Fitting a nanobody to a putative Se/S carrier domain

This site on the putative Se/S carrier protein-like domain-containing protein from Eubacteriales posed a problem of mixed chemistry. Arginines, glutamates and exposed loop backbone all interact well with water, and a binder must repay the cost of covering them.

Target sequence: MRPKELRIIVTFETTTAAMAFESEAKKRQIAGRLIPVPREITAGCGLSFSAPIEEKEQIYNLIQQLQYQQVLELII

Starting nanobody: QLQLVESGGGLVQAGGSMRLSCAASRNIVDMIVGWHRQAPGKQRELVAKIRGTDPLYADSVKGRFTISRDNTKNTVYLQMNSLKVEDTAVYYCAAYDFAEDRRYWGQGTQVTVSS

Predicted structure:
């Protein structure tokens, strides 16, 4: 279990969108993985992609090409 | 825990070459490993990273720098050729472990390119 740190979080409307995003992130060597959407964002269910903040630029490049709901920064 | 120790930095003239090494305290085969750098007054930026045998480079270093790894030594290398004054920075080794969802950093090594 890692210490809390600033992360970039991408949320999705569907599981299909979340899995496509993770697949493309792996091809691009982007550090990160899918996690349940943090409670700080919503009480509901869902998946999000969480990455160290250093991946921010690559994440923004990736979201230009894939479906997503929102992008935000959290300490988690 | 993972410890990363950089070596090989120093002073080099523009146009010269230098190789950085990063020794890891345990197996890094399944990790994303790489190099970032930070010049004075600038934010830390990606230089190169590699997962398996698939490297990725920042545009500013493509064709001049080569990342490689020796899995038998748990070591990552950065071969820097055709060095420019703009390459002057502290270079940091980084590794990301998917199992822990955690990024580790080395303490950095100074590279200074003089004209």
């Amino acid at each position: 279990m890692r210490p809390k740190e600033l992360r970039i979080i991408v949320t999705f409307e569907t599981t299909t969108a979340a899995m496509a995003f993770e697949s493309e992130a792996k091809k691009r060597q982007i550090a990160g993985r899918l996690i349940p959407v943090p409670r700080e964002i919503t009480a509901g269910c869902g998946l999000s992609f969480s990455a160290p903040i250093e991946e921010k630029e690559q994440i923004y490049n990736l979201i230009q090409q894939l479906q997503y709901q929102q992008v935000l920064e959290l300490i988690i | 825990q993972l410890q990363l120790v950089e070596s090989g930095g120093g002073l080099v003239q523009a146009g010269g070459s230098m190789r950085l090494s990063c020794a890891a305290s345990r197996n890094i085969v399944d990790m994303i490993v790489g190099w970032h750098r930070q010049a004075p007054g600038k934010q830390r930026e990606l230089v190169a990273k590699i997962r398996g045998t698939d490297p990725l480079y920042a545009d500013s270093v493509k064709g001049r720098f080569t990342i490689s790894r020796d899995n038998t030594k748990n070591t990552v290398y950065l071969q820097m050729n055709s060095l420019k004054v703009e390459d002057t920075a502290v270079y940091y080794c980084a590794a990301y472990d998917f199992a822990e969802d955690r990024r580790y950093w080395g303490q950095g090594t100074q590279v200074t390119v003089s004209s």

Numbering is sequential along each chain, without an antibody scheme. All structures and outcomes were computed, so each verdict came from prediction rather than experiment. Each trial mutated the best design so far, called the template.

The first trial made L56I in CDR2, where leucine rested against target Gln29. It came out ahead in the prediction and became the template. Ile56 also reached target Arg28, while binder Lys49 traded target Glu55 and Gln58 for the Arg28 backbone. Branching nearer the backbone may have fitted this surface better.

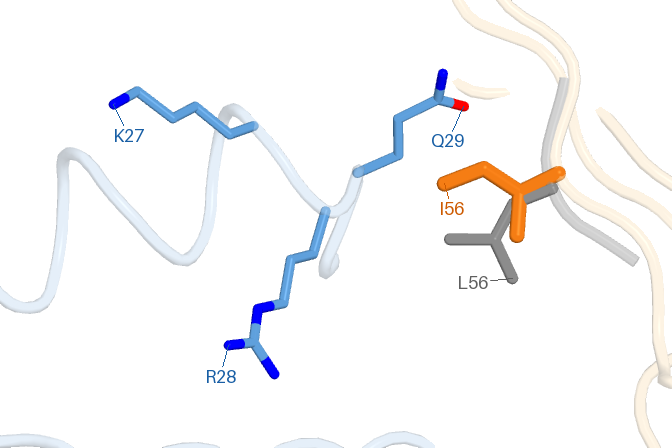
L56I with target Arg28 and Gln29, the old side chain gray, the new orange and the target blue. Only one of the repeated predictions is pictured each time, with dashes for its possible hydrogen bonds; the text follows the consensus of the predictions, so the two can differ.

Trial 2 combined I50S in CDR2 with Y96Q and R103G in CDR3. Ile50 had grazed target Gln29, Tyr96 had covered target Ala31 and Gly32, and Arg103 had formed salt bridges with target Glu54 and Glu55. Predicted binding was far weaker. No reliable complex emerged, and the mutations' effects could not be separated.

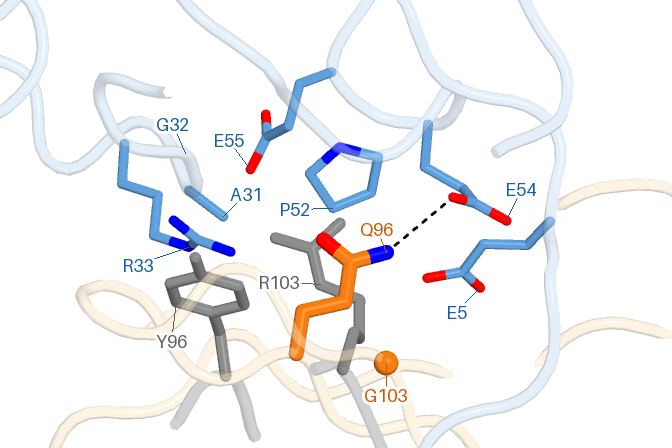
Y96Q and R103G with target Ala31, Gly32, Glu54 and Glu55.

In trial 3, D101N neutralized a CDR3 aspartate that paired with target Arg2, Arg7 and Arg33. The result was a predicted loss. Asparagine hydrogen-bonded to target Arg7 and the Ser50 backbone, probably too little compensation for the salt bridges.

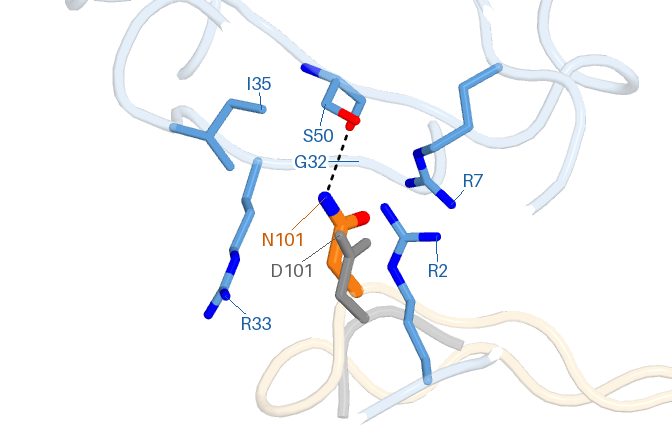
D101N with target Arg2, Arg7, Arg33 and Ser50.

Trial 4 made I32E in CDR1 and R102Y in CDR3, whose old side chains touched target Gln29 and Arg2, respectively. It came out far behind in the prediction. Tyr102 kept its partner, but Glu32 found no lasting contact and the binder shifted. Charge at a packing position may have been costly, although neither mutation was isolated.

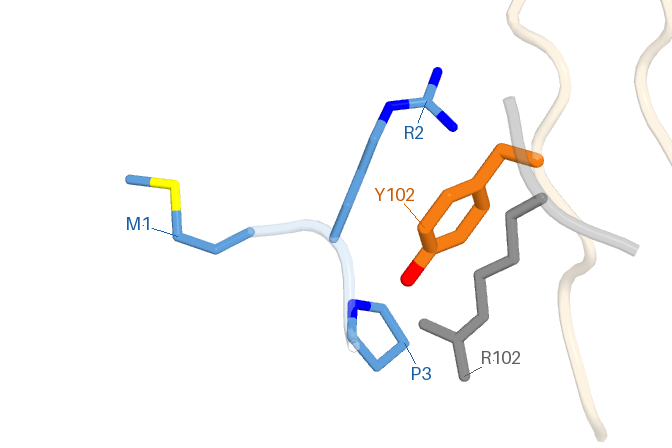
R102Y with target Met1, Arg2 and Pro3.

Trial 5, A99D, altered a CDR3 residue whose backbone hydrogen-bonded to target Arg33. It was predicted to be neutral and was not kept. The bond persisted, suggesting that the main chain did the work here.

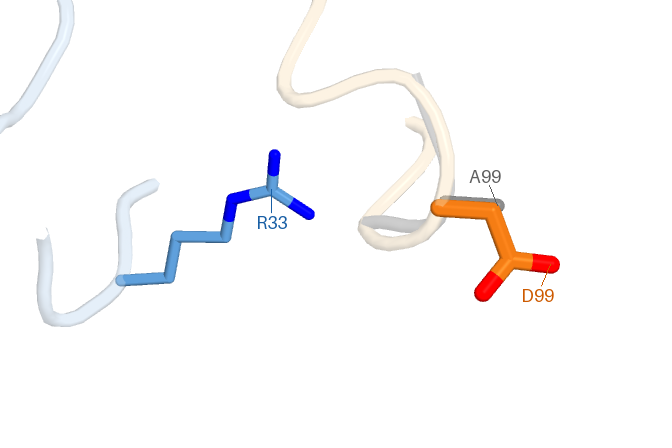
A99D with target Arg33.

In trial 6, I50T replaced the isoleucine that brushed target Gln29. Predicted binding was weaker. Threonine touched just as lightly, but binder Lys49 switched from target Arg28 to Glu55, and binder Asp101 lost its salt bridge to target Arg33. The cost was probably indirect.

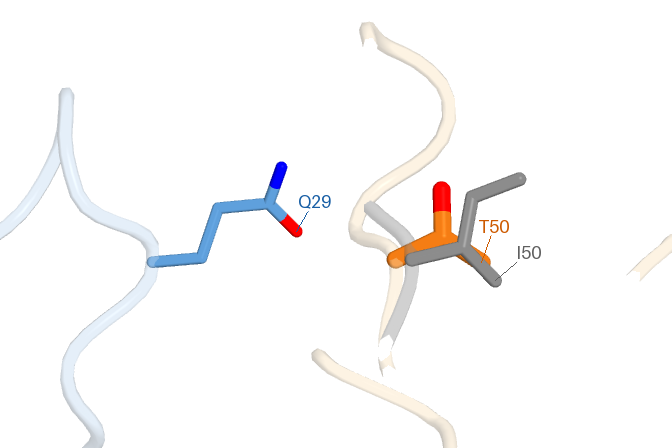
I50T with target Gln29.

Trial 7 joined R51L in CDR2 with Y96V and R102G. Arg51 had met target Gln29, Tyr96 target Ala31 and Gly32, and Arg102 target Arg2. A large predicted loss followed. The binder could not be placed with confidence, perhaps because the smaller side chains gave up too much packing.

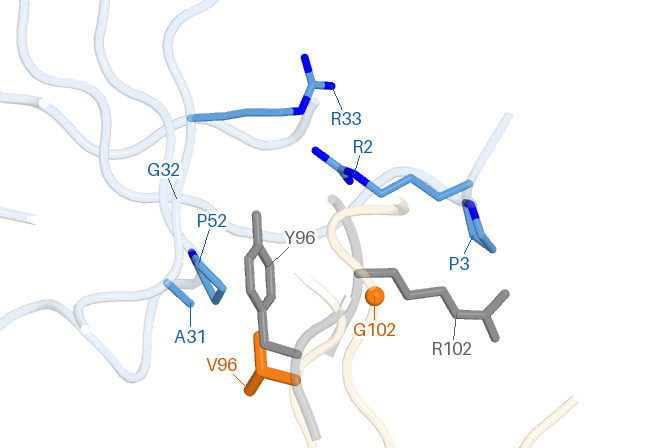
Y96V and R102G with target Arg2, Ala31 and Gly32.

Trial 8 made I32M, Y96N and D101N, changing residues that met target Gln29, the target Ala31–Gly32 stretch and the target's arginines, respectively. The set was predicted to be strongly deleterious, and its binding arrangement was uncertain. Every variant lacking binder Tyr96 had now fared badly, which implicated the ring without isolating it.

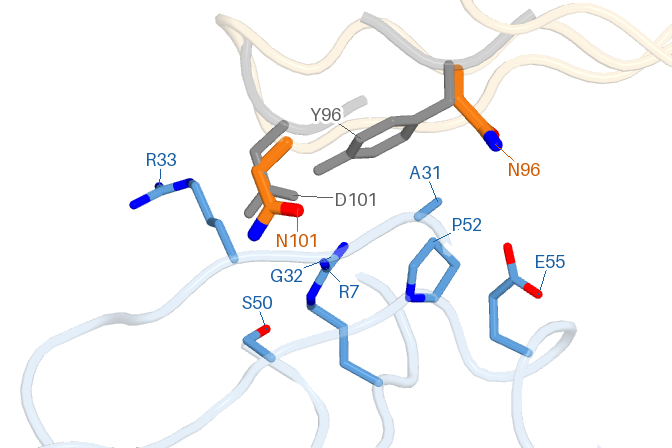
D101N and Y96N with target Arg7, Ala31, Gly32 and Arg33.

With I50N, trial 9 again changed the isoleucine at the edge of target Gln29. It fell behind in the prediction. That faint contact remained, binder Thr53 gained a hydrogen bond to Gln29, and binder Arg103 lost its salt bridge to target Glu54. A polar side chain may have unsettled the nanobody's own packing.

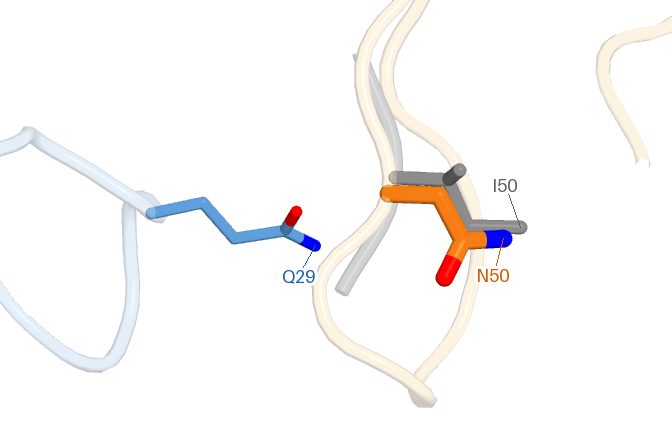
I50N with target Gln29.

Trial 10 combined R51G, D101N and R103Y. Arg51 had lain against target Gln29, Asp101 had paired with the target's arginines, and Arg103 with target Glu54 and Glu55. This was a predicted gain, and all three entered the template. Tyr103 packed against target Ala31, Pro52 and Glu54 and hydrogen-bonded to Glu55, while Asn101 bonded to target Arg7 and Ser50. Gly51 kept a backbone bond to target Gln29, now joined by binder Gly52 and Thr53. Since D101N alone had been unfavorable, the benefit plausibly came from the ring, a more pliable CDR2, or the combination.

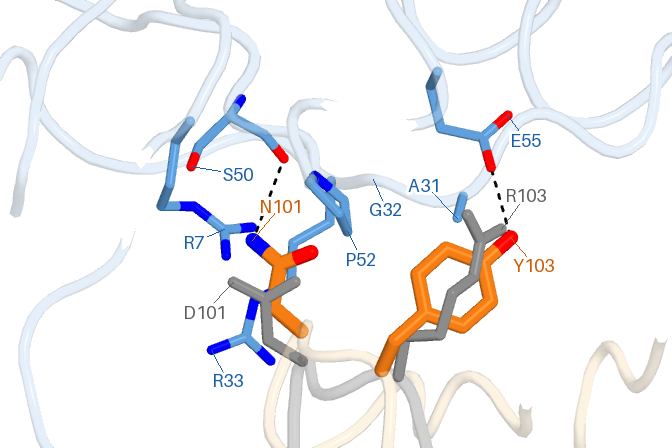
D101N and R103Y with target Arg7, Ala31, Ser50, Pro52 and Glu55.

Trial 11 made F98N, E100N and Y103G in CDR3. The Phe98 backbone had bonded to target Arg33, Glu100 had paired with target Arg2, and Tyr103 had covered the patch around target Pro52. Predicted binding was much weaker. No dependable complex was found, possibly because aromatic surface and a salt bridge vanished together.

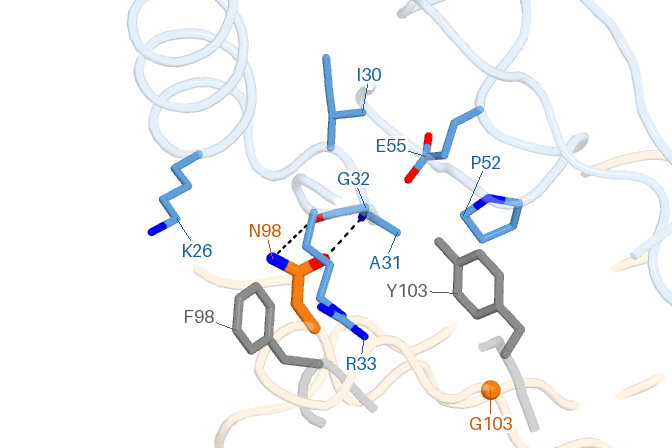
Y103G and F98N with target Ala31, Arg33, Pro52 and Glu55.

In trial 12, G51R and Y103M replaced the glycine bonded to target Gln29 and the tyrosine spanning target Ala31, Pro52, Glu54 and Glu55. The pair finished far behind in the prediction. Methionine retained only Pro52. Arg51 approached the like charge of target Lys26, and binder Gly52 and Thr53 lost their bonds to Gln29. Either mutation could have contributed.

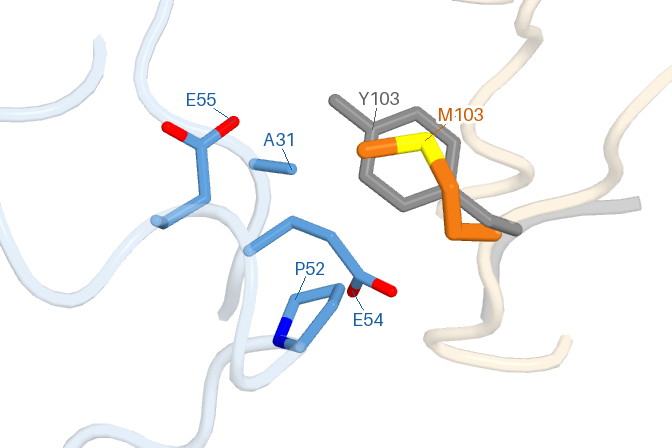
Y103M with target Ala31, Pro52, Glu54 and Glu55.

Trial 13 paired K49N in CDR2 with R102Y. Lys49 had linked target Gln29, Glu55 and Gln58. Arg102, though near the target's arginines, had bonded to target Glu5 and the Pro3 backbone. The predicted loss was large. With no trustworthy placement of the binder, the removal of these polar links was only a likely explanation.

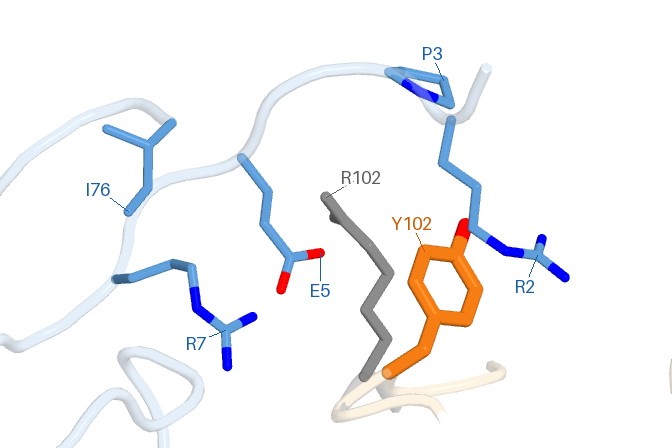
R102Y, laid onto the earlier design's pose, with target Arg2, Pro3, Glu5 and Arg7.

Trial 14 made I50T and T53D in CDR2, where Ile50 skimmed target Gln29 and Thr53 hydrogen-bonded to it. The pair was predicted to be beneficial and was carried forward. Asp53 kept the backbone bond and packed against Gln29, while Thr50 stayed peripheral. Because I50T alone had hurt an earlier template, T53D seemed the likelier contributor, though it was never tested alone.

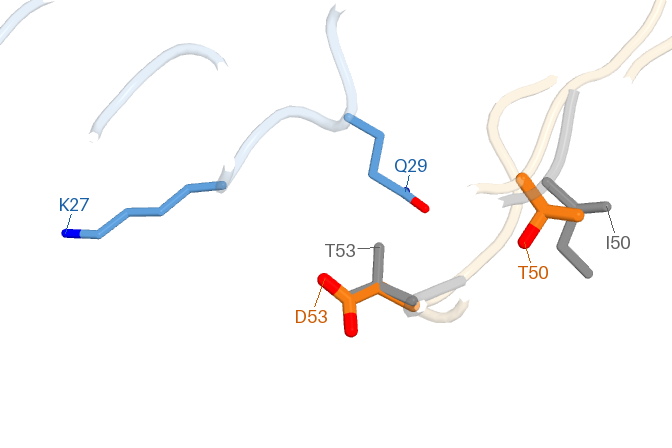
T53D and I50T with target Lys27 and Gln29.

In trial 15, T50N and R102Y changed the threonine beside target Gln29 and the arginine bonded to target Pro3 and Glu5. The variant came out behind in the prediction. Asn50 remained marginal, and Tyr102 lay against target Arg2 and Glu5 without the hydrogen bond or salt bridge. Those bonds may have been worth more than relief from charge repulsion.

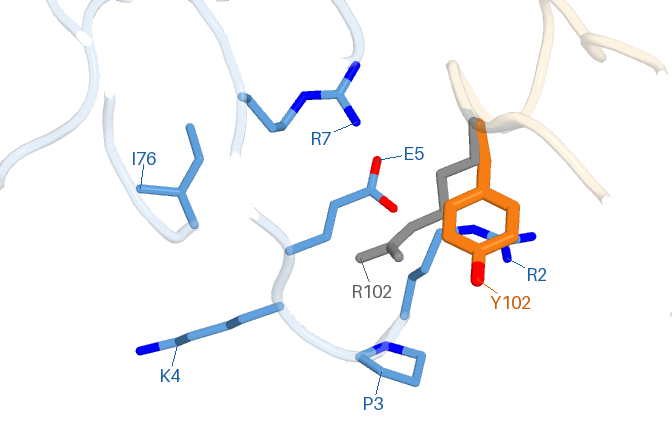
R102Y with target Arg2, Pro3 and Glu5.

Trial 16 made I32V and T50S. Ile32 had packed against target Gln29 and Ala31, and Thr50 had just reached Gln29. Predicted binding weakened. Valine only grazed Gln29 and serine had no steady partner, suggesting that the shorter side chains left gaps.

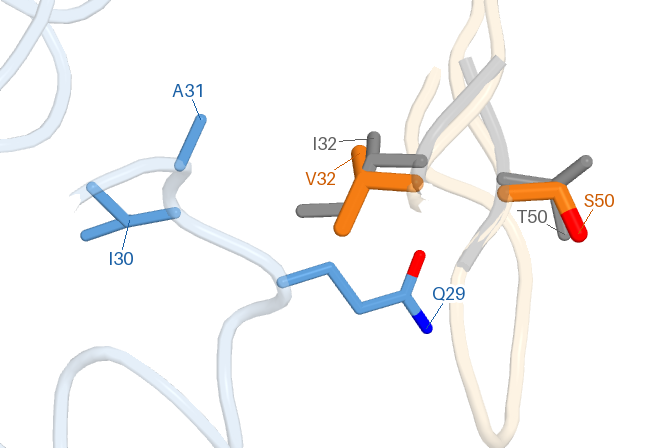
I32V and T50S with target Gln29, Ile30 and Ala31.

Trial 17 made Y103M alone, replacing the ring that met target Ala31, Pro52, Glu54 and Glu55. It was predicted to be strongly deleterious. Methionine touched only Pro52, and binder Lys49 lost its bond to target Gln58. A flexible hydrophobic chain apparently could not replace a broad ring bearing a hydroxyl.

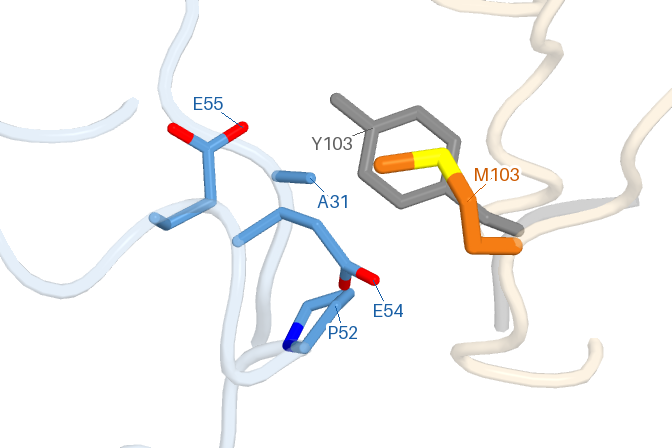
Y103M with target Ala31, Pro52, Glu54 and Glu55.

Trial 18 combined Y103M, at that same patch, with Y104W, at a CDR3 position with no lasting target contact. It brought a predicted loss, though a smaller one than Y103M alone. Met103 again reached only target Pro52, and Trp104 found no steady partner, so the contacts did not explain the difference.

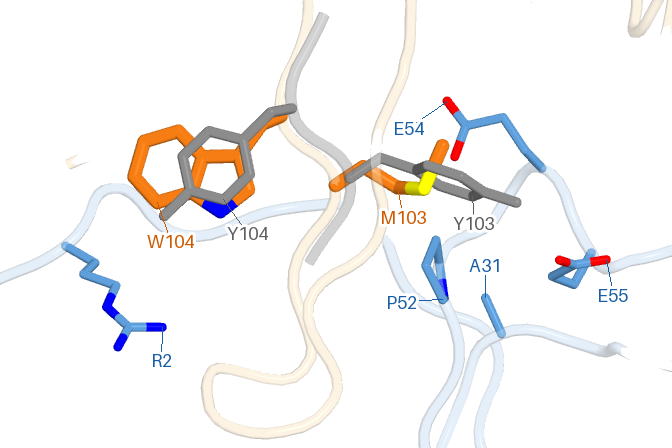
Y103M and Y104W with target Arg2, Ala31, Pro52 and Glu55.

The best design came from trial 14. It carried I50T, R51G, T53D, L56I, D101N and R103Y, had a confidently modelled interface, and came out far ahead of the start in the prediction.

Final sequence: QLQLVESGGGLVQAGGSMRLSCAASRNIVDMIVGWHRQAPGKQRELVAKTGGDDPIYADSVKGRFTISRDNTKNTVYLQMNSLKVEDTAVYYCAAYDFAENRYYWGQGTQVTVSS

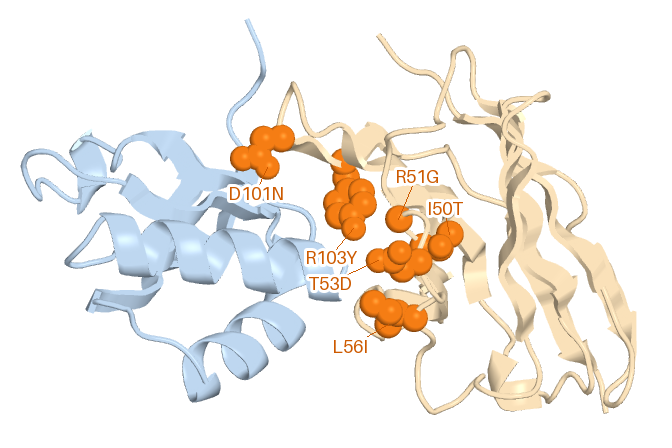
The final complex, with the target pale blue, the binder pale orange and side chains that differ from the start as orange spheres.

Overall, the predictions favored aromatic cover over target Ala31 and Pro52. The evidence was clearest for binder Tyr103, which also hydrogen-bonded to target Glu55, while support for binder Tyr96 came only from combined mutations. Around target Gln29, they favored isoleucine at binder position 32 and a CDR2 offering backbone hydrogen bonds, in a loop containing Gly51, Asp53 and Ile56. Binder Lys49 and Arg102 supplied positive partners for target Glu55 and Glu5, and binder positions 98 and 99 held target Arg33 through their backbone.

The predictions argued against methionine at binder position 103, and against neutralizing binder Asp101 or making position 50 polar without accompanying changes. Combinations that shortened or charged binder position 32, or put tyrosine at 102, were also disfavored.